# Substitutions in a minibinder against adenosylcobinamide kinase

The target was adenosylcobinamide kinase from Oscillospiraceae, possibly a single domain of the protein. Its binding site combined glycine-rich loops with strands bearing several hydrophobic side chains.

Target sequence: MTLIIGGAYSGKTDFALRKYSLNESEIIDGSDCAEDRIYSCRAIKNFHLFVQKYGIETGTELAERIYLRNPGIVIISNEIGSGIIPMEKQDRLWREETGRACCVIAKHSESVIRMCCGIPVFLKGEQDGD

Starting binder, 87 residues: MSKREIFELFKEKAKEYAKKYKSEEEIEKGEKKINEDFEELPSFINGADLIQEYFGLEEPEELLKAIGMSKEEFKKLLLYYEKNPEN

Here is the predicted structure of the unmutated complex.
């Protein structure tokens, strides 16, 4: 399992396409997909929005199911903790649940990559060749 | 150079770059958001991401172009501040 995080314009999707030899059609959009698609896709983008739809109050359980059923998935998510303050209660719960889910994903992942300005920083699992 | 000084430099250079493509209103709004969020300094990566987002630098390399820094130079700063979060 692989986790790629970063800001909205950090180049996460372009990096994933190159690094993991993916087509754009192989990356499902977590903002606009059925819940069961995550268990069979090669990659998902906008995972933070997938959690918003399906993972509120169950973020850690969701992440464990993803690892169990699709351990090869590449997960692309925005860095939720870098957002706007103040936040409404719903947005705070969403950020907390996304954070819990991503912590579980990172625990099980062989690679955790933080993107910034198109530059990958490997937080877990050193990967050369960029 | 302190992290606050670096972010002030990045903000001013990104603002000048963004003026070429964005309205004065958009720039003013972006700078206001940056100033509010940077009252307490973010991490180096988070700060760079927010400057890019609030000035609408939608391509990953646009901040680097704005500040006149190569990927190699920026990566050195990025790794330094991620290893030394207190500056």
């Amino acid at each position: 399992m692989t986790l790629i995080i970063g800001g909205a314009y950090s180049g996460k999707t372009d990096f994933a396409l190159r690094k993991y030899s993916l087509n754009e059609s192989e990356i499902i959009d977590g903002s606009d997909c059925a819940e069961d698609r995550i268990y069979s896709c090669r990659a998902i983008k906008n995972f933070h929005l997938f959690v918003q739809k399906y993972g509120i109050e169950t973020g850690t359980e969701l992440a464990e199911r993803i690892y169990l059923r699709n351990p090869g998935i590449v997960i692309i998510s925005n860095e939720i903790g870098s957002g706007i303050i103040p936040m409404e209660k719903q947005d705070r719960l969403w950020r907390e649940e996304t954070g819990r889910a991503c912590c579980v994903i990172a625990k099980h992942s062989e690679s955790v990559i933080r993107m910034c300005c198109g530059i990958p920083v490997f937080l877990k699992g050193e990967q050369d060749g960029d | 150079m302190s992290k606050r000084e670096i972010f002030e430099l990045f903000k001013e250079k990104a603002k000048e770059y963004a003026k070429k493509y964005k309205s004065e209103e958009e720039i003013e709004k972006g700078e206001k958001k940056i100033n509010e969020d940077f009252e307490e300094l973010p991490s180096f990566i988070n700060g760079a991401d927010l400057i890019q987002e609030y000035f609408g630098l939608e391509e990953p390399e646009e901040l680097l172009k704005a500040i006149g820094m190569s990927k190699e130079e920026f990566k050195k700063l990025l790794l330094y501040y991620e290893k030394n979060p207190e500056n």

All structures and outcomes were computed predictions, not measurements. Each candidate was compared with its parent, the best design up to that point.

## D49E

Binder D49, in helix 3, lay against target G7, hydrogen-bonded to its backbone, and formed a salt bridge with target R114. Lengthening it to glutamate seemed to diminish predicted affinity, and the parent was kept. E49 retained the hydrogen bond but lost the salt bridge and approached target E79, suggesting repulsion between like charges.

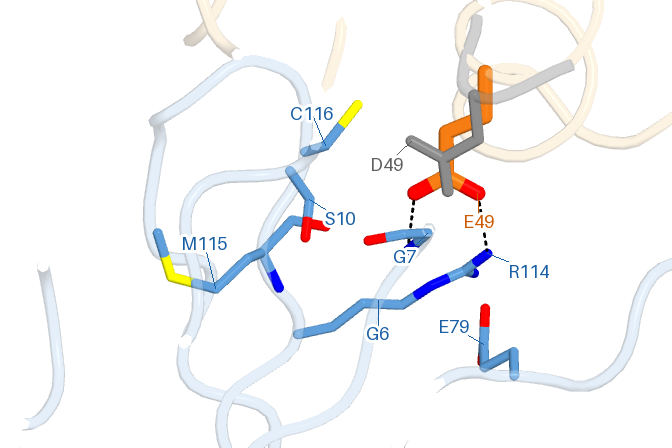
D49E near target G7, E79 and R114, with the old side chain gray, the new one orange and target residues blue. Throughout, dashed lines are the polar contacts of just the one model drawn; the text follows the consensus of the predictions, so the two can differ.

## L41Y + L78M

Binder L41, in a loop, had no persistent target contact, while L78, in helix 5, rested on target C116 and V121. The double variant was predicted to perform better against the target and became the parent.

Y41 met target G81 and hydrogen-bonded to R95, and the flexible M78 extended its reach to target I119. Binder E40 gained a salt bridge with R95, although binder N46 lost its hydrogen bond to R114. Either substitution could have supplied the benefit.

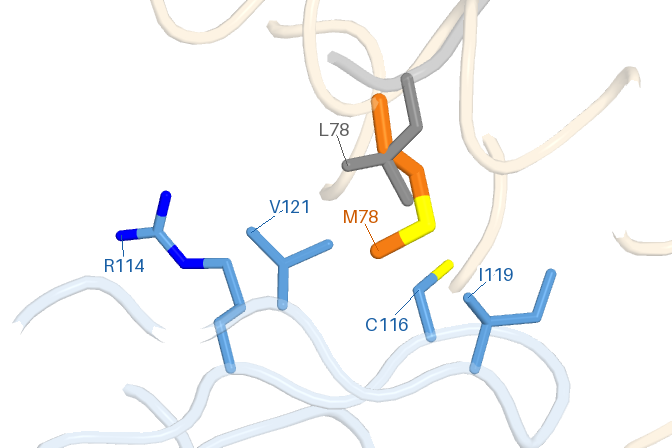
L78M beside target C116, I119 and V121.

## E82L

Binder E82, in helix 5, formed a salt bridge with target R114 and touched L123. With E82L, the binder was predicted to hold the target more firmly, and the substitution was carried forward. Leucine settled against target V121 and L123, while binder D49 formed a salt bridge with R114. A nonpolar side chain probably suited this hydrophobic strand surface, and removing E82 may have freed R114 for D49.

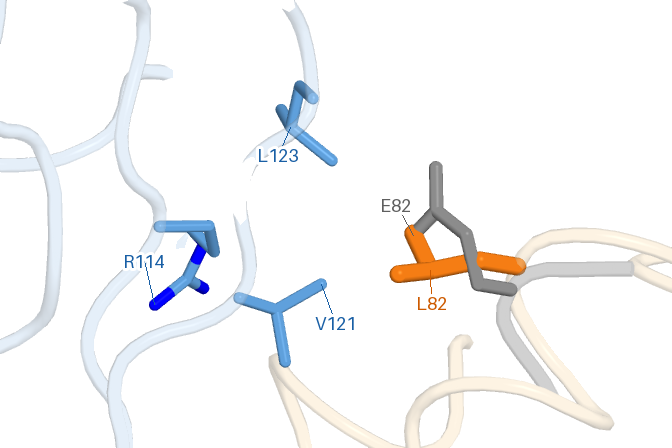
E82L beside target R114, V121 and L123.

## L50V

Binder L50, in helix 3, only grazed target S82. With valine there, predicted binding held steady, and the parent was retained. V50 made no lasting target contact, suggesting that leucine's marginal touch contributed little.

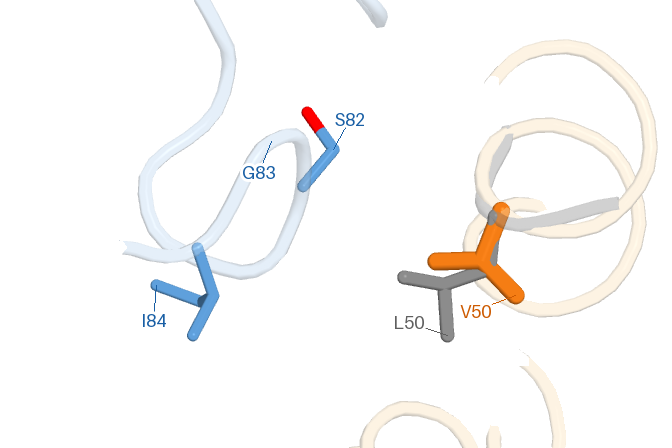
L50V near target S82, G83 and I84.

## E58W

Binder E58, in the loop after helix 3, leaned on target Y9. Tryptophan seemed to diminish predicted affinity sharply and was not kept. W58 found no stable partner on the target, and binder D49 left target G7 for the backbone of C117. The bulky ring apparently could not replace glutamate beside Y9, and the disturbance spread to helix 3.

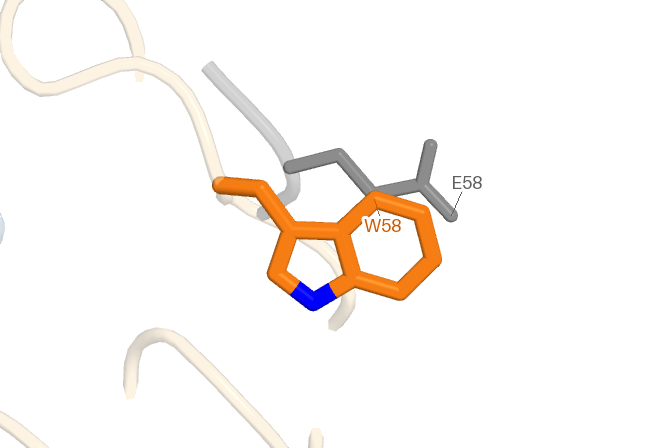
E58W, with the old binder superimposed on the new pose and no target residue near enough to draw.

## P60V

Binder P60, in the same loop, sat against target S10 and G11. The P60V variant was predicted to perform far worse than the parent and was dropped. It could not be placed reliably on the target, so its contacts offered no explanation. Proline restricts the backbone and may have held the loop in a suitable shape.

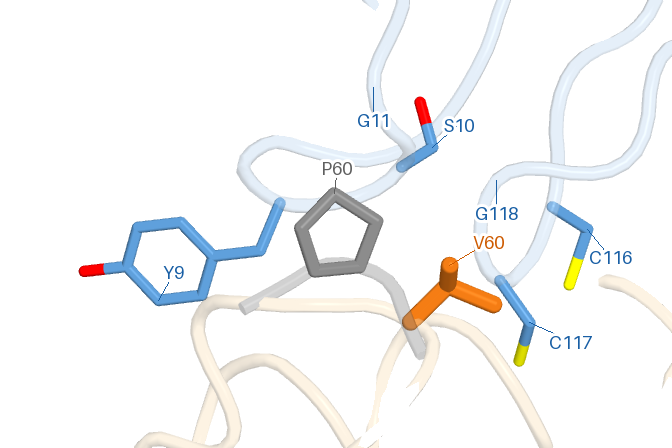
P60V overlaid on the earlier design's pose, near target Y9, S10, G11 and C117.

## L82S

Binder L82 covered target V121 and L123. With L82S, the modelled binder held the target less firmly, so leucine stayed. The small, polar serine engaged neither residue, and binder D49 lost its salt bridge with R114. Since serine also lacked a charge, the earlier gain at this position probably depended on leucine's hydrophobic surface.

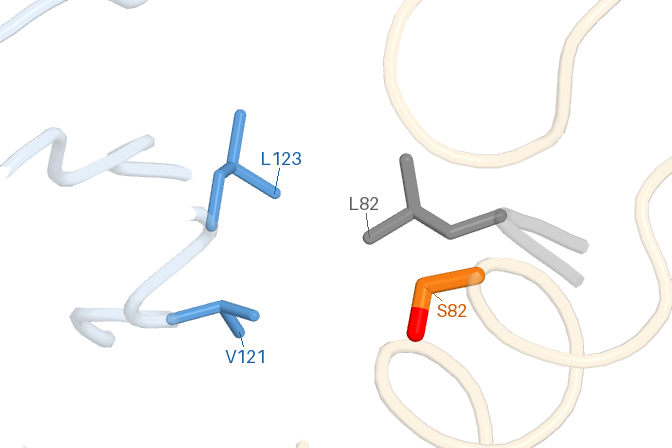
L82S beside target V121 and L123.

## K33F + Q52W

Binder K33, in helix 2, had no regular target contact, whereas Q52, in helix 3, touched target Y9 and hydrogen-bonded to its backbone. With both replaced, predicted binding deteriorated greatly, and the parent stood.

F33 remained unengaged, while W52 lay against target S10, C117 and G118. The binder shifted, separating its D49 from target G7. Trading a backbone hydrogen bond for a large ring was a plausible cause, but neither substitution was tested alone.

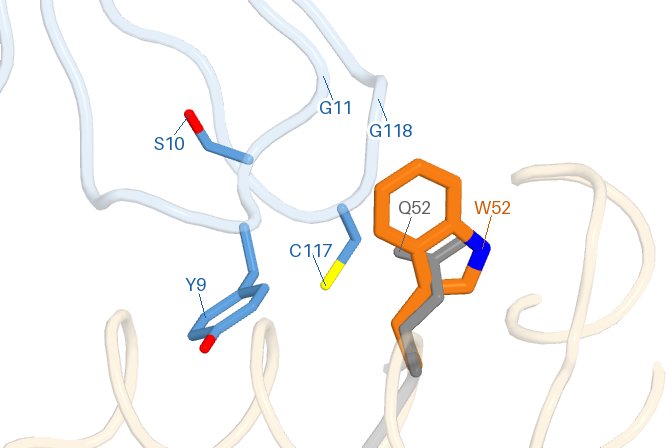
Q52W near target Y9, S10, C117 and G118, with the old binder superimposed on the new pose.

## K71I

Binder K71, in helix 5, lay along target I119. Isoleucine seemed to reduce predicted affinity severely and was set aside. No dependable binding arrangement emerged, leaving the cause uncertain. Although hydrophobic, isoleucine branches next to the backbone and may have fitted this helical position less well than flexible lysine.

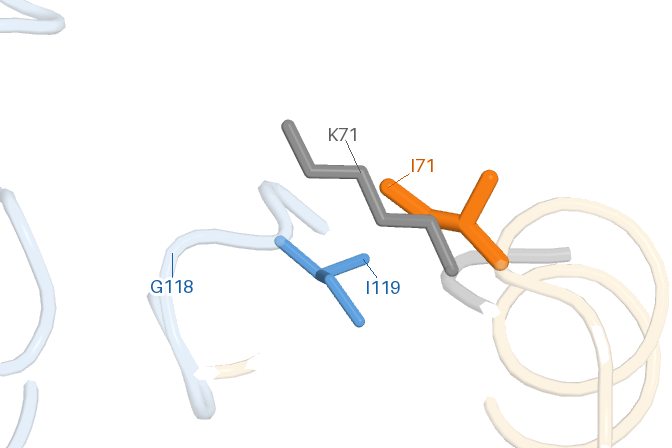
K71I beside target G118 and I119.

## L50E

This candidate placed glutamate at binder L50, which had only brushed target S82. The variant was predicted to perform much worse against the target, and leucine was retained. Its position on the target was unresolved. Because valine had been tolerated, the likelier problem was the added charge, perhaps through partial burial or proximity to target E79.

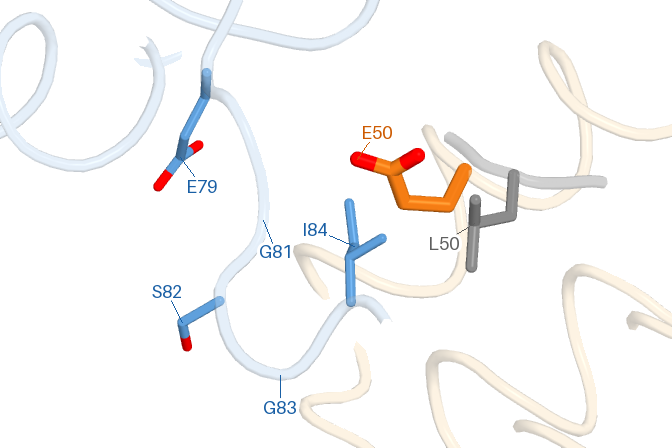
L50E near target E79, G81, S82, G83 and I84.

## P60T

Threonine replaced binder P60, the residue resting on target S10 and G11. With P60T, the binder was predicted to hold the target far less firmly, so proline remained. T60 hydrogen-bonded to the backbone of target C117 and touched I119, but the binder had moved and its D49 had lost target G7. Together with P60V, this suggested a need for proline's shape that a new hydrogen bond could not offset.

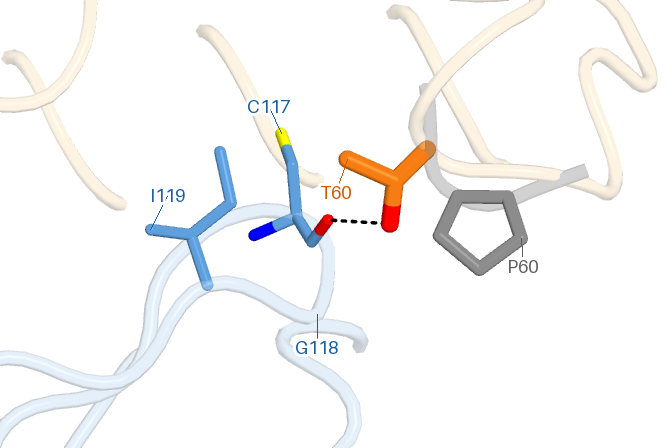
P60T near target C117, G118 and I119, with the old binder superimposed on the new pose.

## E58L

Binder E58, next to target Y9, was changed to leucine. Predicted binding deteriorated, and the parent was kept. L58 still touched Y9, although binder D37 lost contact with target G83. Contact with Y9 thus appeared insufficient, and glutamate's charge or polarity may also have mattered.

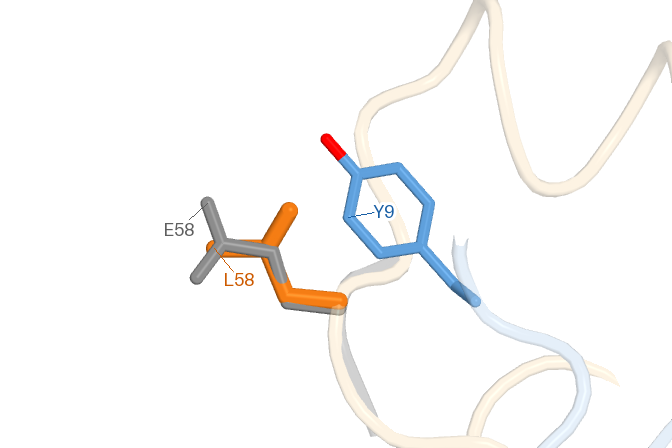
E58L beside target Y9.

## E58H + K71V

Binder E58 and K71 contacted target Y9 and I119, respectively. Replacing both seemed to lower predicted affinity, and neither change was adopted. H58 and V71 kept those partners, but binder P60 moved from target S10 and G11 to C117. Losing glutamate and introducing a branched residue were both plausible causes, and the pairing could not distinguish them.

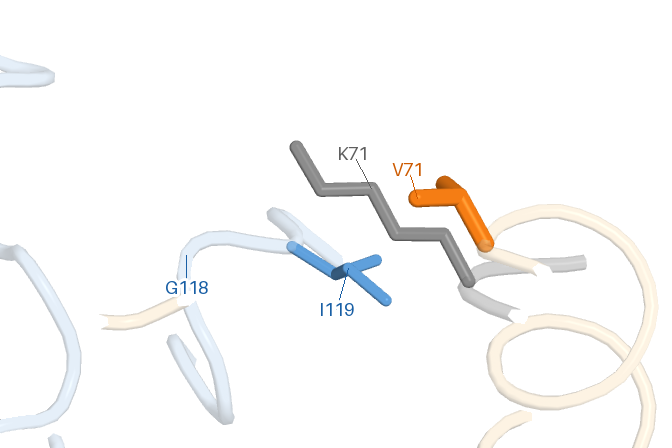
K71V beside target G118 and I119.

## L50N

Asparagine replaced binder L50 at its glancing contact with target S82. The variant was predicted to perform on par with the parent, which was retained. N50 likewise skimmed S82, while binder N46 regained its hydrogen bond to target R114 and binder Y41 lost target G81. Tolerance of a neutral polar residue supported charge as the problem in L50E.

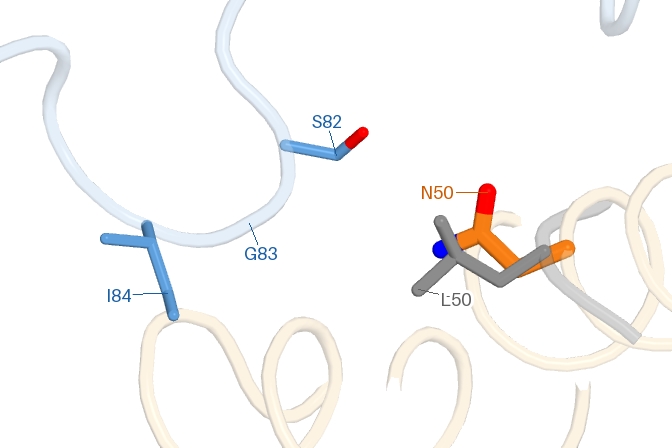
L50N near target S82, G83 and I84.

## Y54F + K71E

Binder Y54, in helix 3, scarcely reached target I84, and binder K71 rested on target I119. With Y54F + K71E, the modelled binder held the target about as firmly, and the parent was unchanged. F54 had no sustained contact, while E71 still met I119. Barring compensation between the substitutions, position 71 seemed to depend more on a long side chain, unbranched near the backbone, than on positive charge.

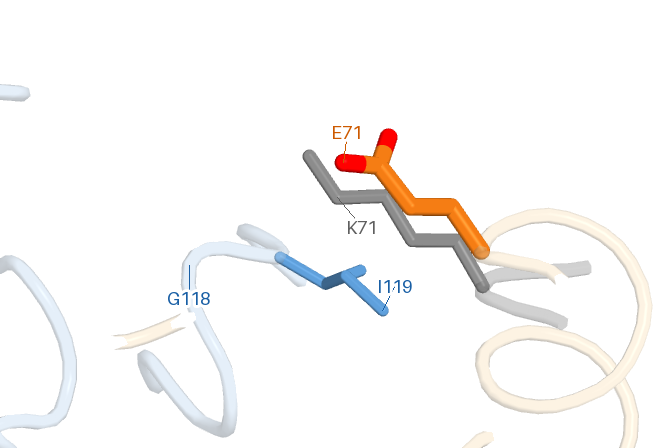
K71E beside target G118 and I119.

## D49Y

Tyrosine replaced binder D49, which had touched target G7, bonded to its backbone and paired with R114. Predicted binding improved over the parent, and the substitution was kept.

Y49 nestled against target G6, G7, E79 and C116, hydrogen-bonding to E79 and the backbone of M115. The neutral ring probably filled this space more completely, and its hydroxyl could partner the same acidic residue that had apparently repelled E49.

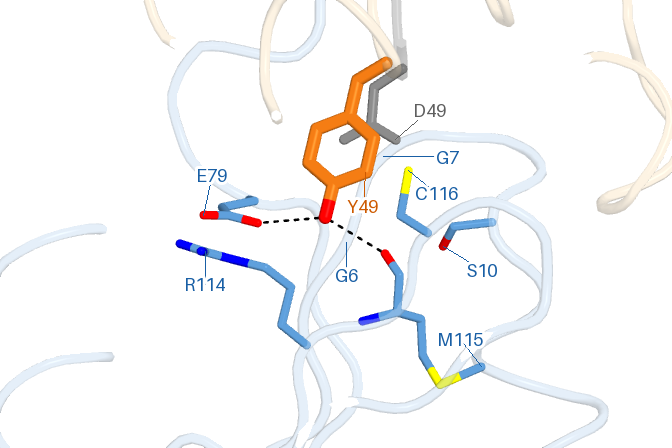
D49Y among target G6, G7, E79, M115 and C116.

## L41Y + D49Y + L78M + E82L

The best design carried these substitutions. Its predicted binding was far better than that of the starting design, and its interface was modelled with confidence.

Final sequence: MSKREIFELFKEKAKEYAKKYKSEEEIEKGEKKINEDFEEYPSFINGAYLIQEYFGLEEPEELLKAIGMSKEEFKKLMLYYLKNPEN

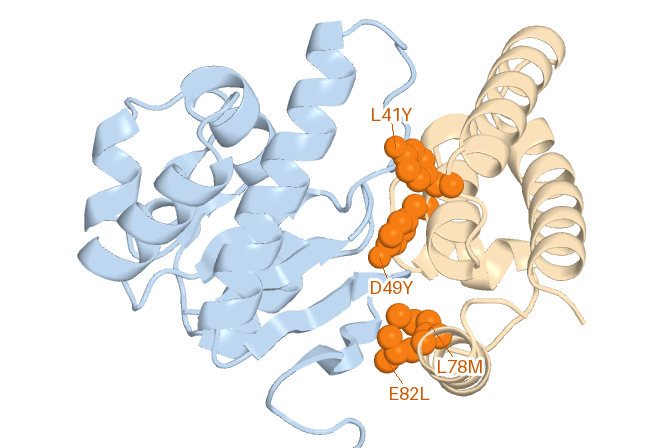
The final complex, with the target pale blue, the binder pale orange and side chains differing from the start as orange spheres.

The predictions favored nonpolar coverage of target C116, C117, I119, V121 and L123, supplied by binder I45, L63, L64, F74, M78, L79 and L82. At binder position 82, leucine was preferred to glutamate or serine. M78 and Y41, the latter beside target G81, were supported only as a pair.

Along the target's G6 to G11 segment, they favored tyrosine at binder position 49, glutamate at 58 and proline at 60, with Q52 bonding to the backbone of target Y9. Binder position 71 appeared to suit a long, flexible side chain, while position 50 accepted the neutral residues tried.

They disfavored glutamate at binder positions 49 and 50, hydrophobic replacements at 58, loss of proline at 60, isoleucine at 71 and, less certainly, valine at 71 or tryptophan at 52.